The target was a PIN domain-containing protein from Pseudomonadota.

Target sequence: MADTRVVDTNVLIVASAADECSLFDEDATPVQEKQYRDKVLAWVHAFEKDVERRVVLDWDWHICTEYRKKLTEQDYGWLVMMRKHDHGQVEWVGIEVDDNGHALLPDELSAAISDLEDRKMVAAVLAARADGHDCTLVNACDTDWLDCAAALDKAQVDTEHLIEHEWLRPRWASKKARKRRA

Starting binder: MEELSSAEYFDEMREFFKLAKKVAETKGMSKKERRALFSIVEAMFRGEHRERIRDLLESLLKQ

Co-folded model of the target and the binder:
């Protein structure tokens, strides 16, 4: 049994935006507060150094394709994923996709996850668990994971929100207030 | 270790994983067999045995 993480791309983007050597503009993420970006960077740095924690990637390259689209070779988040691979710290899984390339999930999860691109992250968690591993979905700034939290809990998909109470939940509450006015 | 850019490195590994997937589908491999195949391919790629990976996968297709 390995200790594994599916890392939502937004974690790597926020960490890269905090890294002074990165090409990311600080405006590339909604996390405007330096202290919160730094907290995400610290987590990614600790993850990189922890040889016992593995990143989950799928062998059909759906997750890596998203990382490649959103990150450059000079971004710290990309470099961490390369180092995890180079050191044998990747847990490779299989995920099934539909004809449009969106990951297949049990019906209740599919119904709860409105962003089709988010489904591959949940599918990867389920695949890692089916292979007998502990797996946690890691998030920095995507409030959609709070929208579907009840369905994730029911499916026993563990989540870790790196800036949950100081940033994510206030942002989520603000979005819900705006939607009620609309 | 021959130094490709990190993007080139992952692109090359992706091509081997595509071939491994083709083998697994063609041979009707079980989930356990697919996991074993991908693990071997990944390990050989980290060990820089790229030409041997291709030979292995093509041999499996011909059986």
């Amino acid at each position: 049994m390995a200790d594994t993480r599916v890392v939502d791309t937004n974690v790597l983007i926020v960490a890269s935006a905090a890294d002074e050597c990165s090409l990311f503009d600080e405006d590339a993420t909604p996390v405007q507060e330096k202290q919160y970006r730094d907290k995400v960077l610290a987590w990614v740095h600790a993850f990189e150094k922890d040889v016992e924690r593995r990143v989950v990637l799928d062998w059909d390259w759906h997750i890596c394709t998203e990382y490649r689209k959103k990150l450059t070779e000079q971004d710290y988040g990309w470099l961490v994923m390369m180092r995890k691979h180079d050191h044998g710290q990747v847990e490779w899984v299989g995920i099934e996709v539909d004809d449009n390339g969106h990951a297949l999930l049990p019906d209740e999860l599919s119904a709860a996850i409105s962003d089709l691109e988010d489904r591959k992250m949940v599918a990867a968690v389920l695949a890692a668990r089916a292979d007998g591993h502990d797996c946690t979905l890691v998030n920095a700034c995507d409030t959609d994971w709070l929208d579907c939290a009840a369905a994730l809990d029911k499916a026993q998909v563990d989540t870790e929100h790196l800036i949950e109470h100081e940033w994510l939940r206030p942002r989520w509450a603000s979005k819900k207030a705006r939607k009620r006015r609309a | 270790m021959e130094e490709l850019s990190s993007a080139e490195y992952f692109d090359e590994m992706r091509e081997f994983f595509k071939l491994a997937k083709k083998v697994a589908e063609t041979k009707g491999m079980s989930k356990k067999e697919r996991r074993a195949l991908f693990s071997i391919v990944e390990a050989m790629f980290r060990g820089e045995h790229r030409e041997r990976i291709r030979d292995l996968l093509e041999s499996l297709l011909k059986q």

Nothing was measured in a lab: all structures were computed, and each effect was judged from the predicted interface.

The first round changed the binder's methionine 13 to leucine. In the first helix, Met13 had packed against the target's Trp61, His85 and Trp92. The variant ranked better and became the current lead. Leu13 touched the same rings, and its branched, less flexible side chain may have suited them better. Elsewhere, binder Phe45 reached target His85, while some polar contacts were lost, including the salt bridge from binder Lys31 to target Asp131.

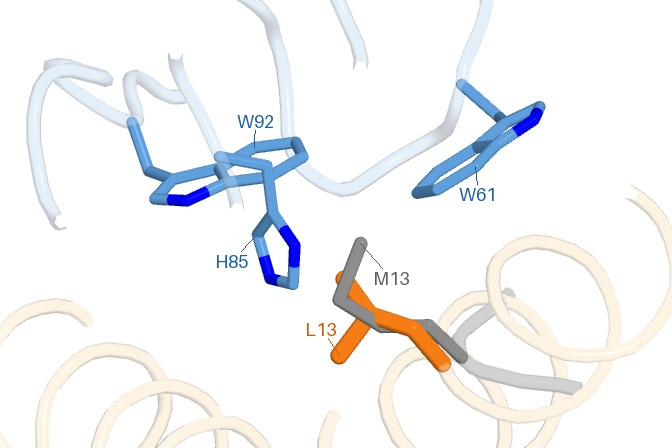
Methionine 13 to leucine beside target Trp61, His85 and Trp92, with the old side chain gray, the new one orange and target residues blue. Here and below, any dashes link polar atoms that lie close in one sampled model; the description keeps to bonds found in a majority of the models.

Next came lysine 31 to tyrosine, in the second helix, where the lysine now had no lasting contact with the target. This ranked better too and was carried forward. Tyr31 lay against target Trp59 and Gly94 and hydrogen-bonded to the Gly94 backbone, while binder Arg34 also settled onto Trp59. Tyrosine probably helped by offering both a ring for packing and a hydroxyl for the backbone.

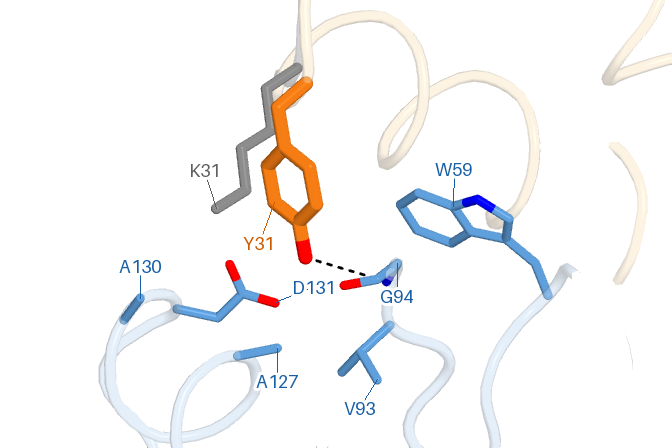
Lysine 31 to tyrosine, with target Trp59, Gly94 and Asp131.

Round three changed leucine 4 to alanine, at a loop position near the binder's N-terminus with no stable target contact. The design ranked worse and was dropped. Ala4 made no stable contact either, so the contacts left the loss unexplained.

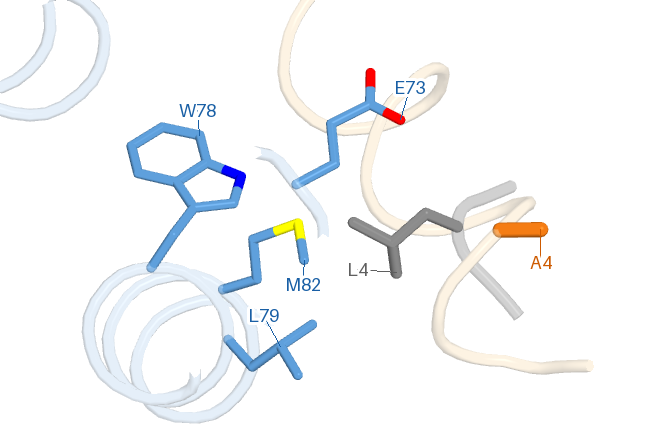
Leucine 4 to alanine, with target Glu73, Trp78, Leu79 and Met82.

Round four paired alanine 7 to serine with arginine 34 to methionine. Ala7 had rested on target Glu73, and Arg34 on target Trp59. The pair ranked far worse than the current lead. The binder could no longer be placed reliably, and neither change could be blamed individually.

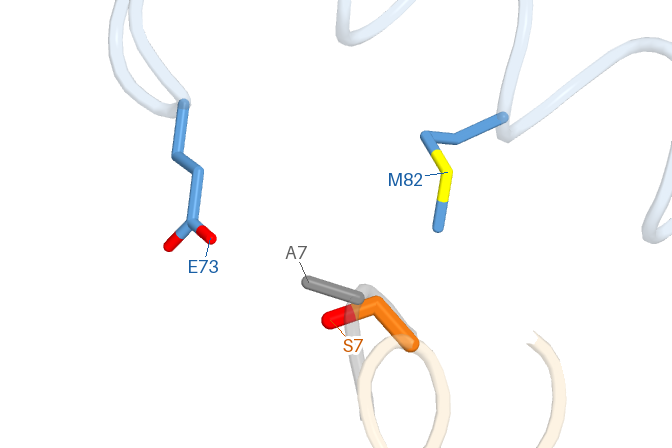
Alanine 7 to serine near target Glu73 and Met82, with the variant laid onto the earlier pose.

Phenylalanine 10 to glutamine was then tried with arginine 46 to methionine. Phe10 had sat among the target's Trp61, Cys64, Trp78, Met82, His85 and Trp92, and Arg46 had touched target Gly88. The result ranked far worse. The binder adopted a different pose, with Gln10 against target Leu79 and Met46 making no persistent contact. Replacing an aromatic ring with a polar amide in such a hydrophobic pocket was a plausible cause, though the changes were not separated.

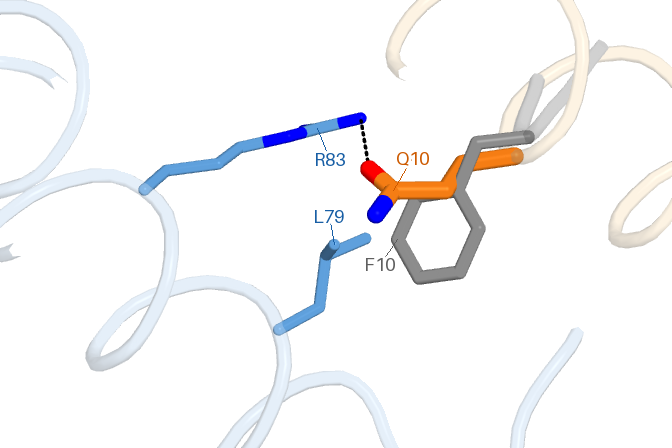
Phenylalanine 10 to glutamine near target Leu79 and Arg83, with the old binder laid onto the new pose.

Round six changed leucine 13 to threonine. In the current lead, Leu13 touched target Trp61 and His85. This variant ranked far worse, and no dependable pose emerged. Threonine is shorter and more polar than either leucine or methionine, and probably could not fill the space between the rings.

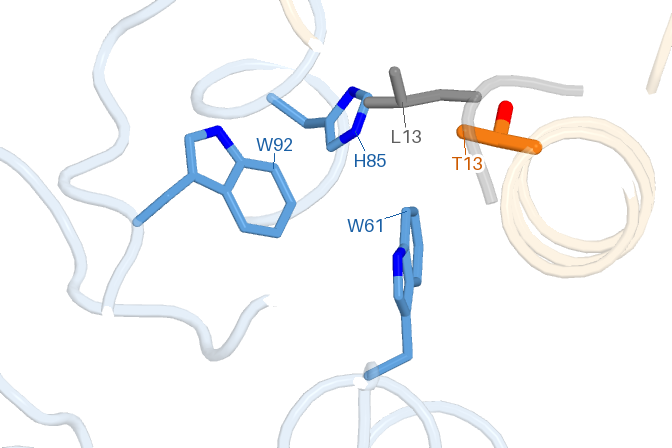
Leucine 13 to threonine, with target Trp61, His85 and Trp92.

In round seven, the change was glutamate 42 to lysine, at a second-helix position that packed against target Trp92. Lysine ranked far worse, leaving the binder's placement uncertain. Its amine cannot accept hydrogen bonds as a carboxylate can, which may have made it a poor neighbor for target His85 and Trp92.

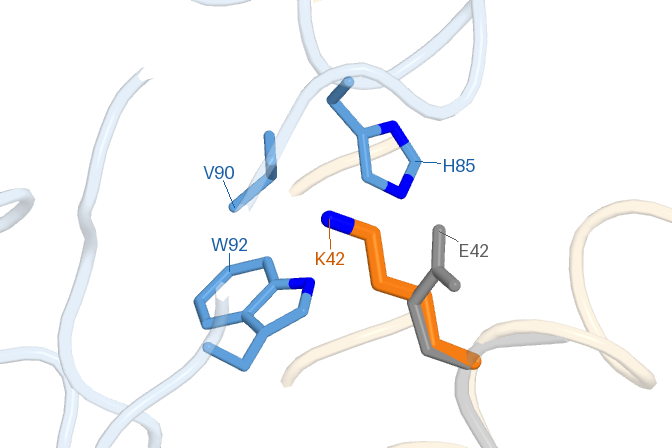
Glutamate 42 to lysine near target His85, Val90 and Trp92, with the variant laid onto the earlier pose.

Round eight combined arginine 35 to lysine with glutamate 42 to aspartate. Arg35 had touched target Trp59 and formed a salt bridge with Asp131, while Glu42 lay against target Trp92. The combination ranked far better and took over as the current lead. Lys35 kept the arginine's contacts, adding a salt bridge to target Glu91 and a hydrogen bond to the Trp92 backbone. Asp42 still packed against Trp92 and now hydrogen-bonded to both it and His85. Binder Ser5 and Ser6 also gained hydrogen bonds to target Glu73, and Ser6 to Trp78, although binder Tyr9 and Phe45 left His85. The shorter side chains seemed to position the same charges better, but their separate contributions were unknown.

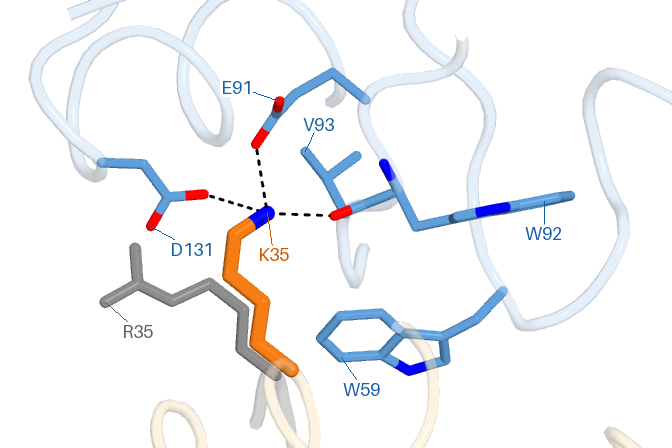
Arginine 35 to lysine, with target Trp59, Glu91, Trp92 and Asp131.

The ninth round changed arginine 14 to histidine, where the first helix leaned on target Trp61. The ranking stayed about level, so the current lead was kept. His14 preserved the packing and added a hydrogen bond to Trp61, suggesting that either side chain could cover this ring.

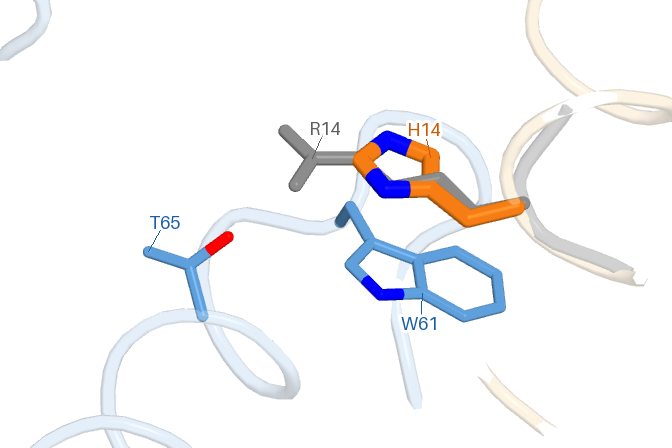
Arginine 14 to histidine, with target Trp61 and Thr65.

Histidine 49 to glutamate followed, at a binder loop position with no regular target contact. It ranked about the same and was not adopted. Glu49 also stayed clear of the target, which probably explained why the added charge mattered little.

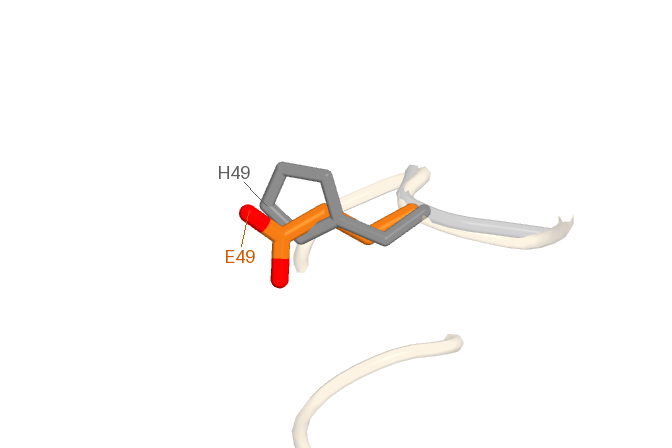
Histidine 49 to glutamate, with no target residue close enough to draw.

Round eleven changed lysine 35 to glutamine. Lys35 had formed salt bridges with target Glu91 and Asp131, touched Trp59 and hydrogen-bonded to the Trp92 backbone. The variant ranked roughly even with the current lead, which stayed in place. Gln35 lost the salt bridges but kept the Trp59 packing and the backbone bond, and it hydrogen-bonded to Asp131. A neutral hydrogen-bond donor was apparently enough here.

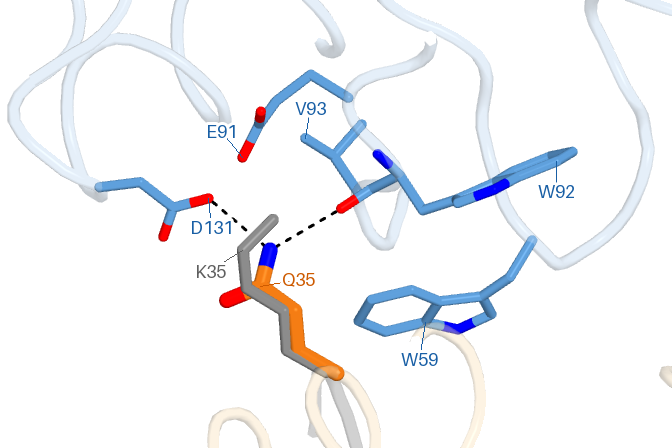
Lysine 35 to glutamine, with target Trp59, Glu91, Trp92 and Asp131.

Arginine 14 to histidine returned in round twelve, alongside serine 39 to asparagine. Arg14 had packed against target Trp61, whereas Ser39, in the second helix, had no settled contact. The ranking hardly moved, and neither change was kept. His14 stayed on Trp61, Asn39 only grazed target Trp92, and binder Ser6 slipped off target Met82. Asparagine probably reached too little of the target to matter.

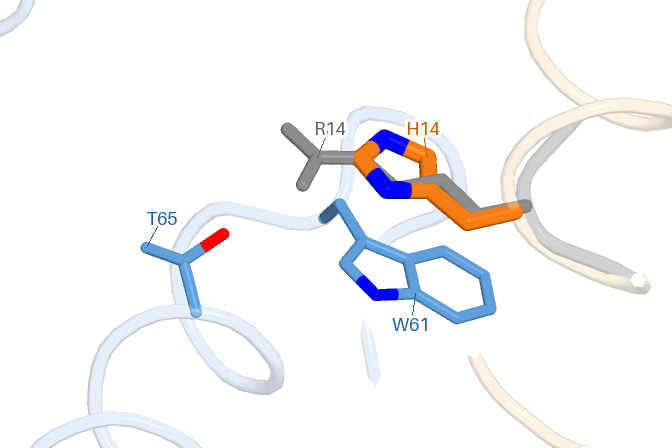
Arginine 14 to histidine, with target Trp61 and Thr65.

Round thirteen joined alanine 7 to glutamate with aspartate 42 to threonine. Ala7 had packed against target Glu73 and shared a backbone hydrogen bond with it, and Asp42 had hydrogen-bonded to target His85 and Trp92. Together, the changes ranked far worse. Glu7 gained a salt bridge to target Arg68 and a hydrogen bond to Trp78, but brought its negative charge close to Glu73. Thr42 touched Trp92 without the aspartate's hydrogen bonds. Charge repulsion, the missing bonds or both could have been responsible.

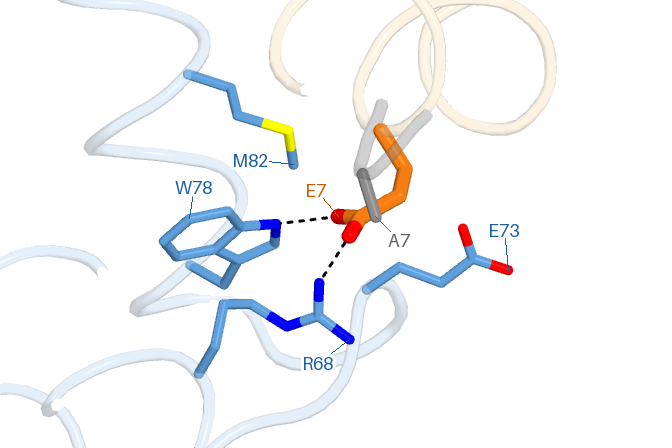
Alanine 7 to glutamate, with target Arg68, Glu73, Trp78 and Met82.

Then came phenylalanine 17 to tyrosine. From the first helix, Phe17 had packed among target Trp59, Trp61 and Trp92. Tyrosine ranked far worse. It hydrogen-bonded to Trp92 and still touched Trp59, but lost Trp61. Binder Leu13 lost its packing on Trp92 and Asp42 its hydrogen bond to that residue, while binder Tyr9 gained contacts with target Met82 and His85. Accommodating the extra hydroxyl probably disturbed a closely fitted aromatic cluster.

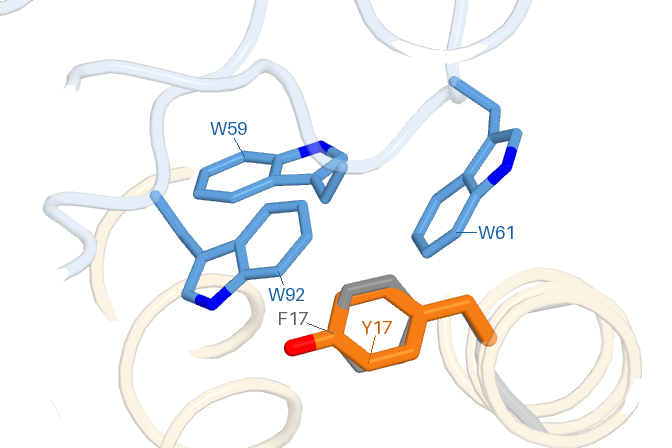
Phenylalanine 17 to tyrosine, with target Trp59, Trp61 and Trp92.

Round fifteen changed phenylalanine 38 to leucine, where the second helix met target Trp59. This ranked worse than the current lead. Leu38 still touched Trp59, though probably less fully than a flat aromatic ring. Binder Phe45 also regained target His85, and Ser6 lost its backbone hydrogen bond to target Glu73.

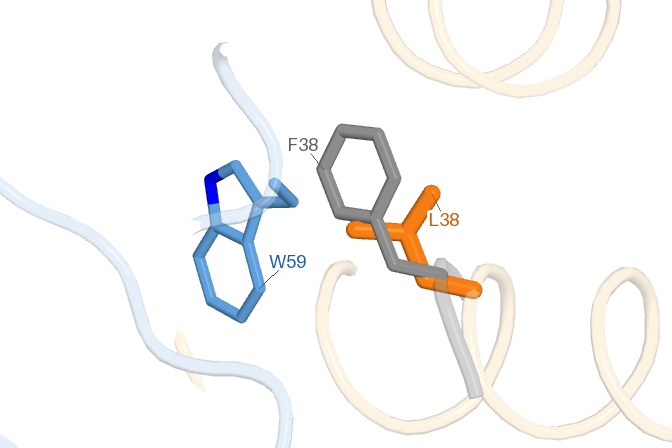
Phenylalanine 38 to leucine, with target Trp59.

Aspartate 42 to leucine was tried alone, replacing the side chain that hydrogen-bonded to target His85 and Trp92. The design ranked far worse. Leu42 packed against Trp92 but could not make those bonds, and binder Ser5 and Ser6 lost theirs to target Glu73 and Trp78. Along with the lysine and threonine variants, this suggested that the position needed a carboxylate, despite its aromatic surroundings.

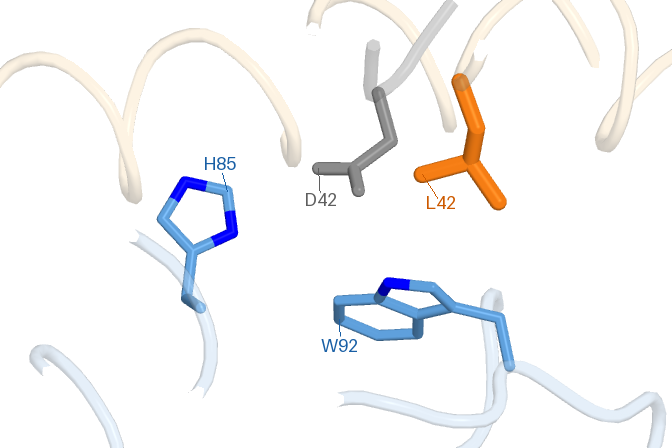
Aspartate 42 to leucine, with target His85 and Trp92.

Round seventeen coupled arginine 14 to histidine with methionine 29 to leucine. Arg14 had rested on target Trp61, and Met29 sat in a loop without sustained target contact. The pair ranked about the same and was set aside. His14 again packed against Trp61, Leu29 stayed off the target, and binder Ser6 lost touch with target Met82. The main contacts seemed little affected.

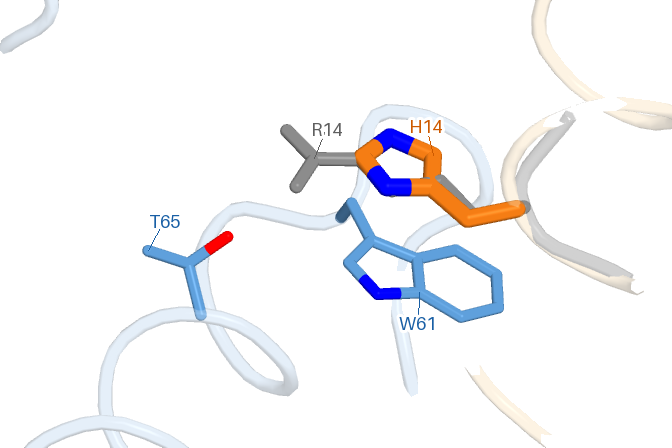
Arginine 14 to histidine, with target Trp61 and Thr65.

The best design overall came from round eight. It carried methionine 13 to leucine, lysine 31 to tyrosine, arginine 35 to lysine and glutamate 42 to aspartate. It ranked far better than the start, and its interface was predicted with confidence.

Final binder: MEELSSAEYFDELREFFKLAKKVAETKGMSYKERKALFSIVDAMFRGEHRERIRDLLESLLKQ

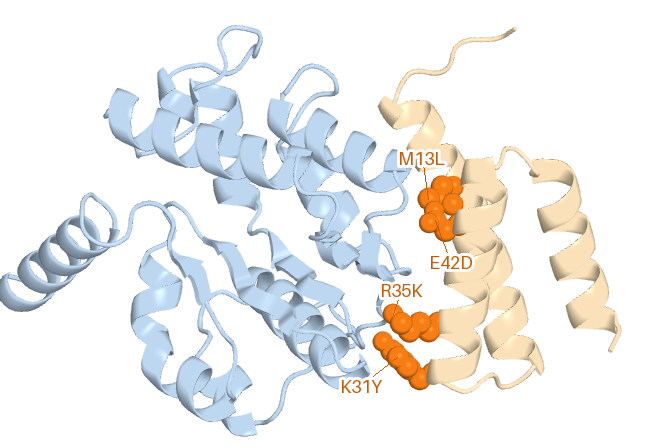
The whole final complex, with the target pale blue, the binder pale orange and side chains that differ from the start as orange spheres.

The predictions favored a binder that covered the target's Trp59, Trp61, His85 and Trp92 with well-fitted hydrophobic side chains: leucine at 13, phenylalanine at 17 and 38 and, on less direct evidence, phenylalanine at 10. Around this core they favored tyrosine at 31 to reach target Trp59 and Gly94, a hydrogen-bond donor such as lysine or glutamine at 35 near target Asp131, and aspartate at 42 facing target His85 and Trp92. Binder positions 14, 29, 39 and 49 tolerated the changes tried. The predictions argued against a small polar residue at 13, a hydroxyl on the ring at 17, a smaller side chain at 4 or 38, and loss of the carboxylate at 42. Keeping Ala7 and Arg34 also looked prudent, although they were changed only in combinations.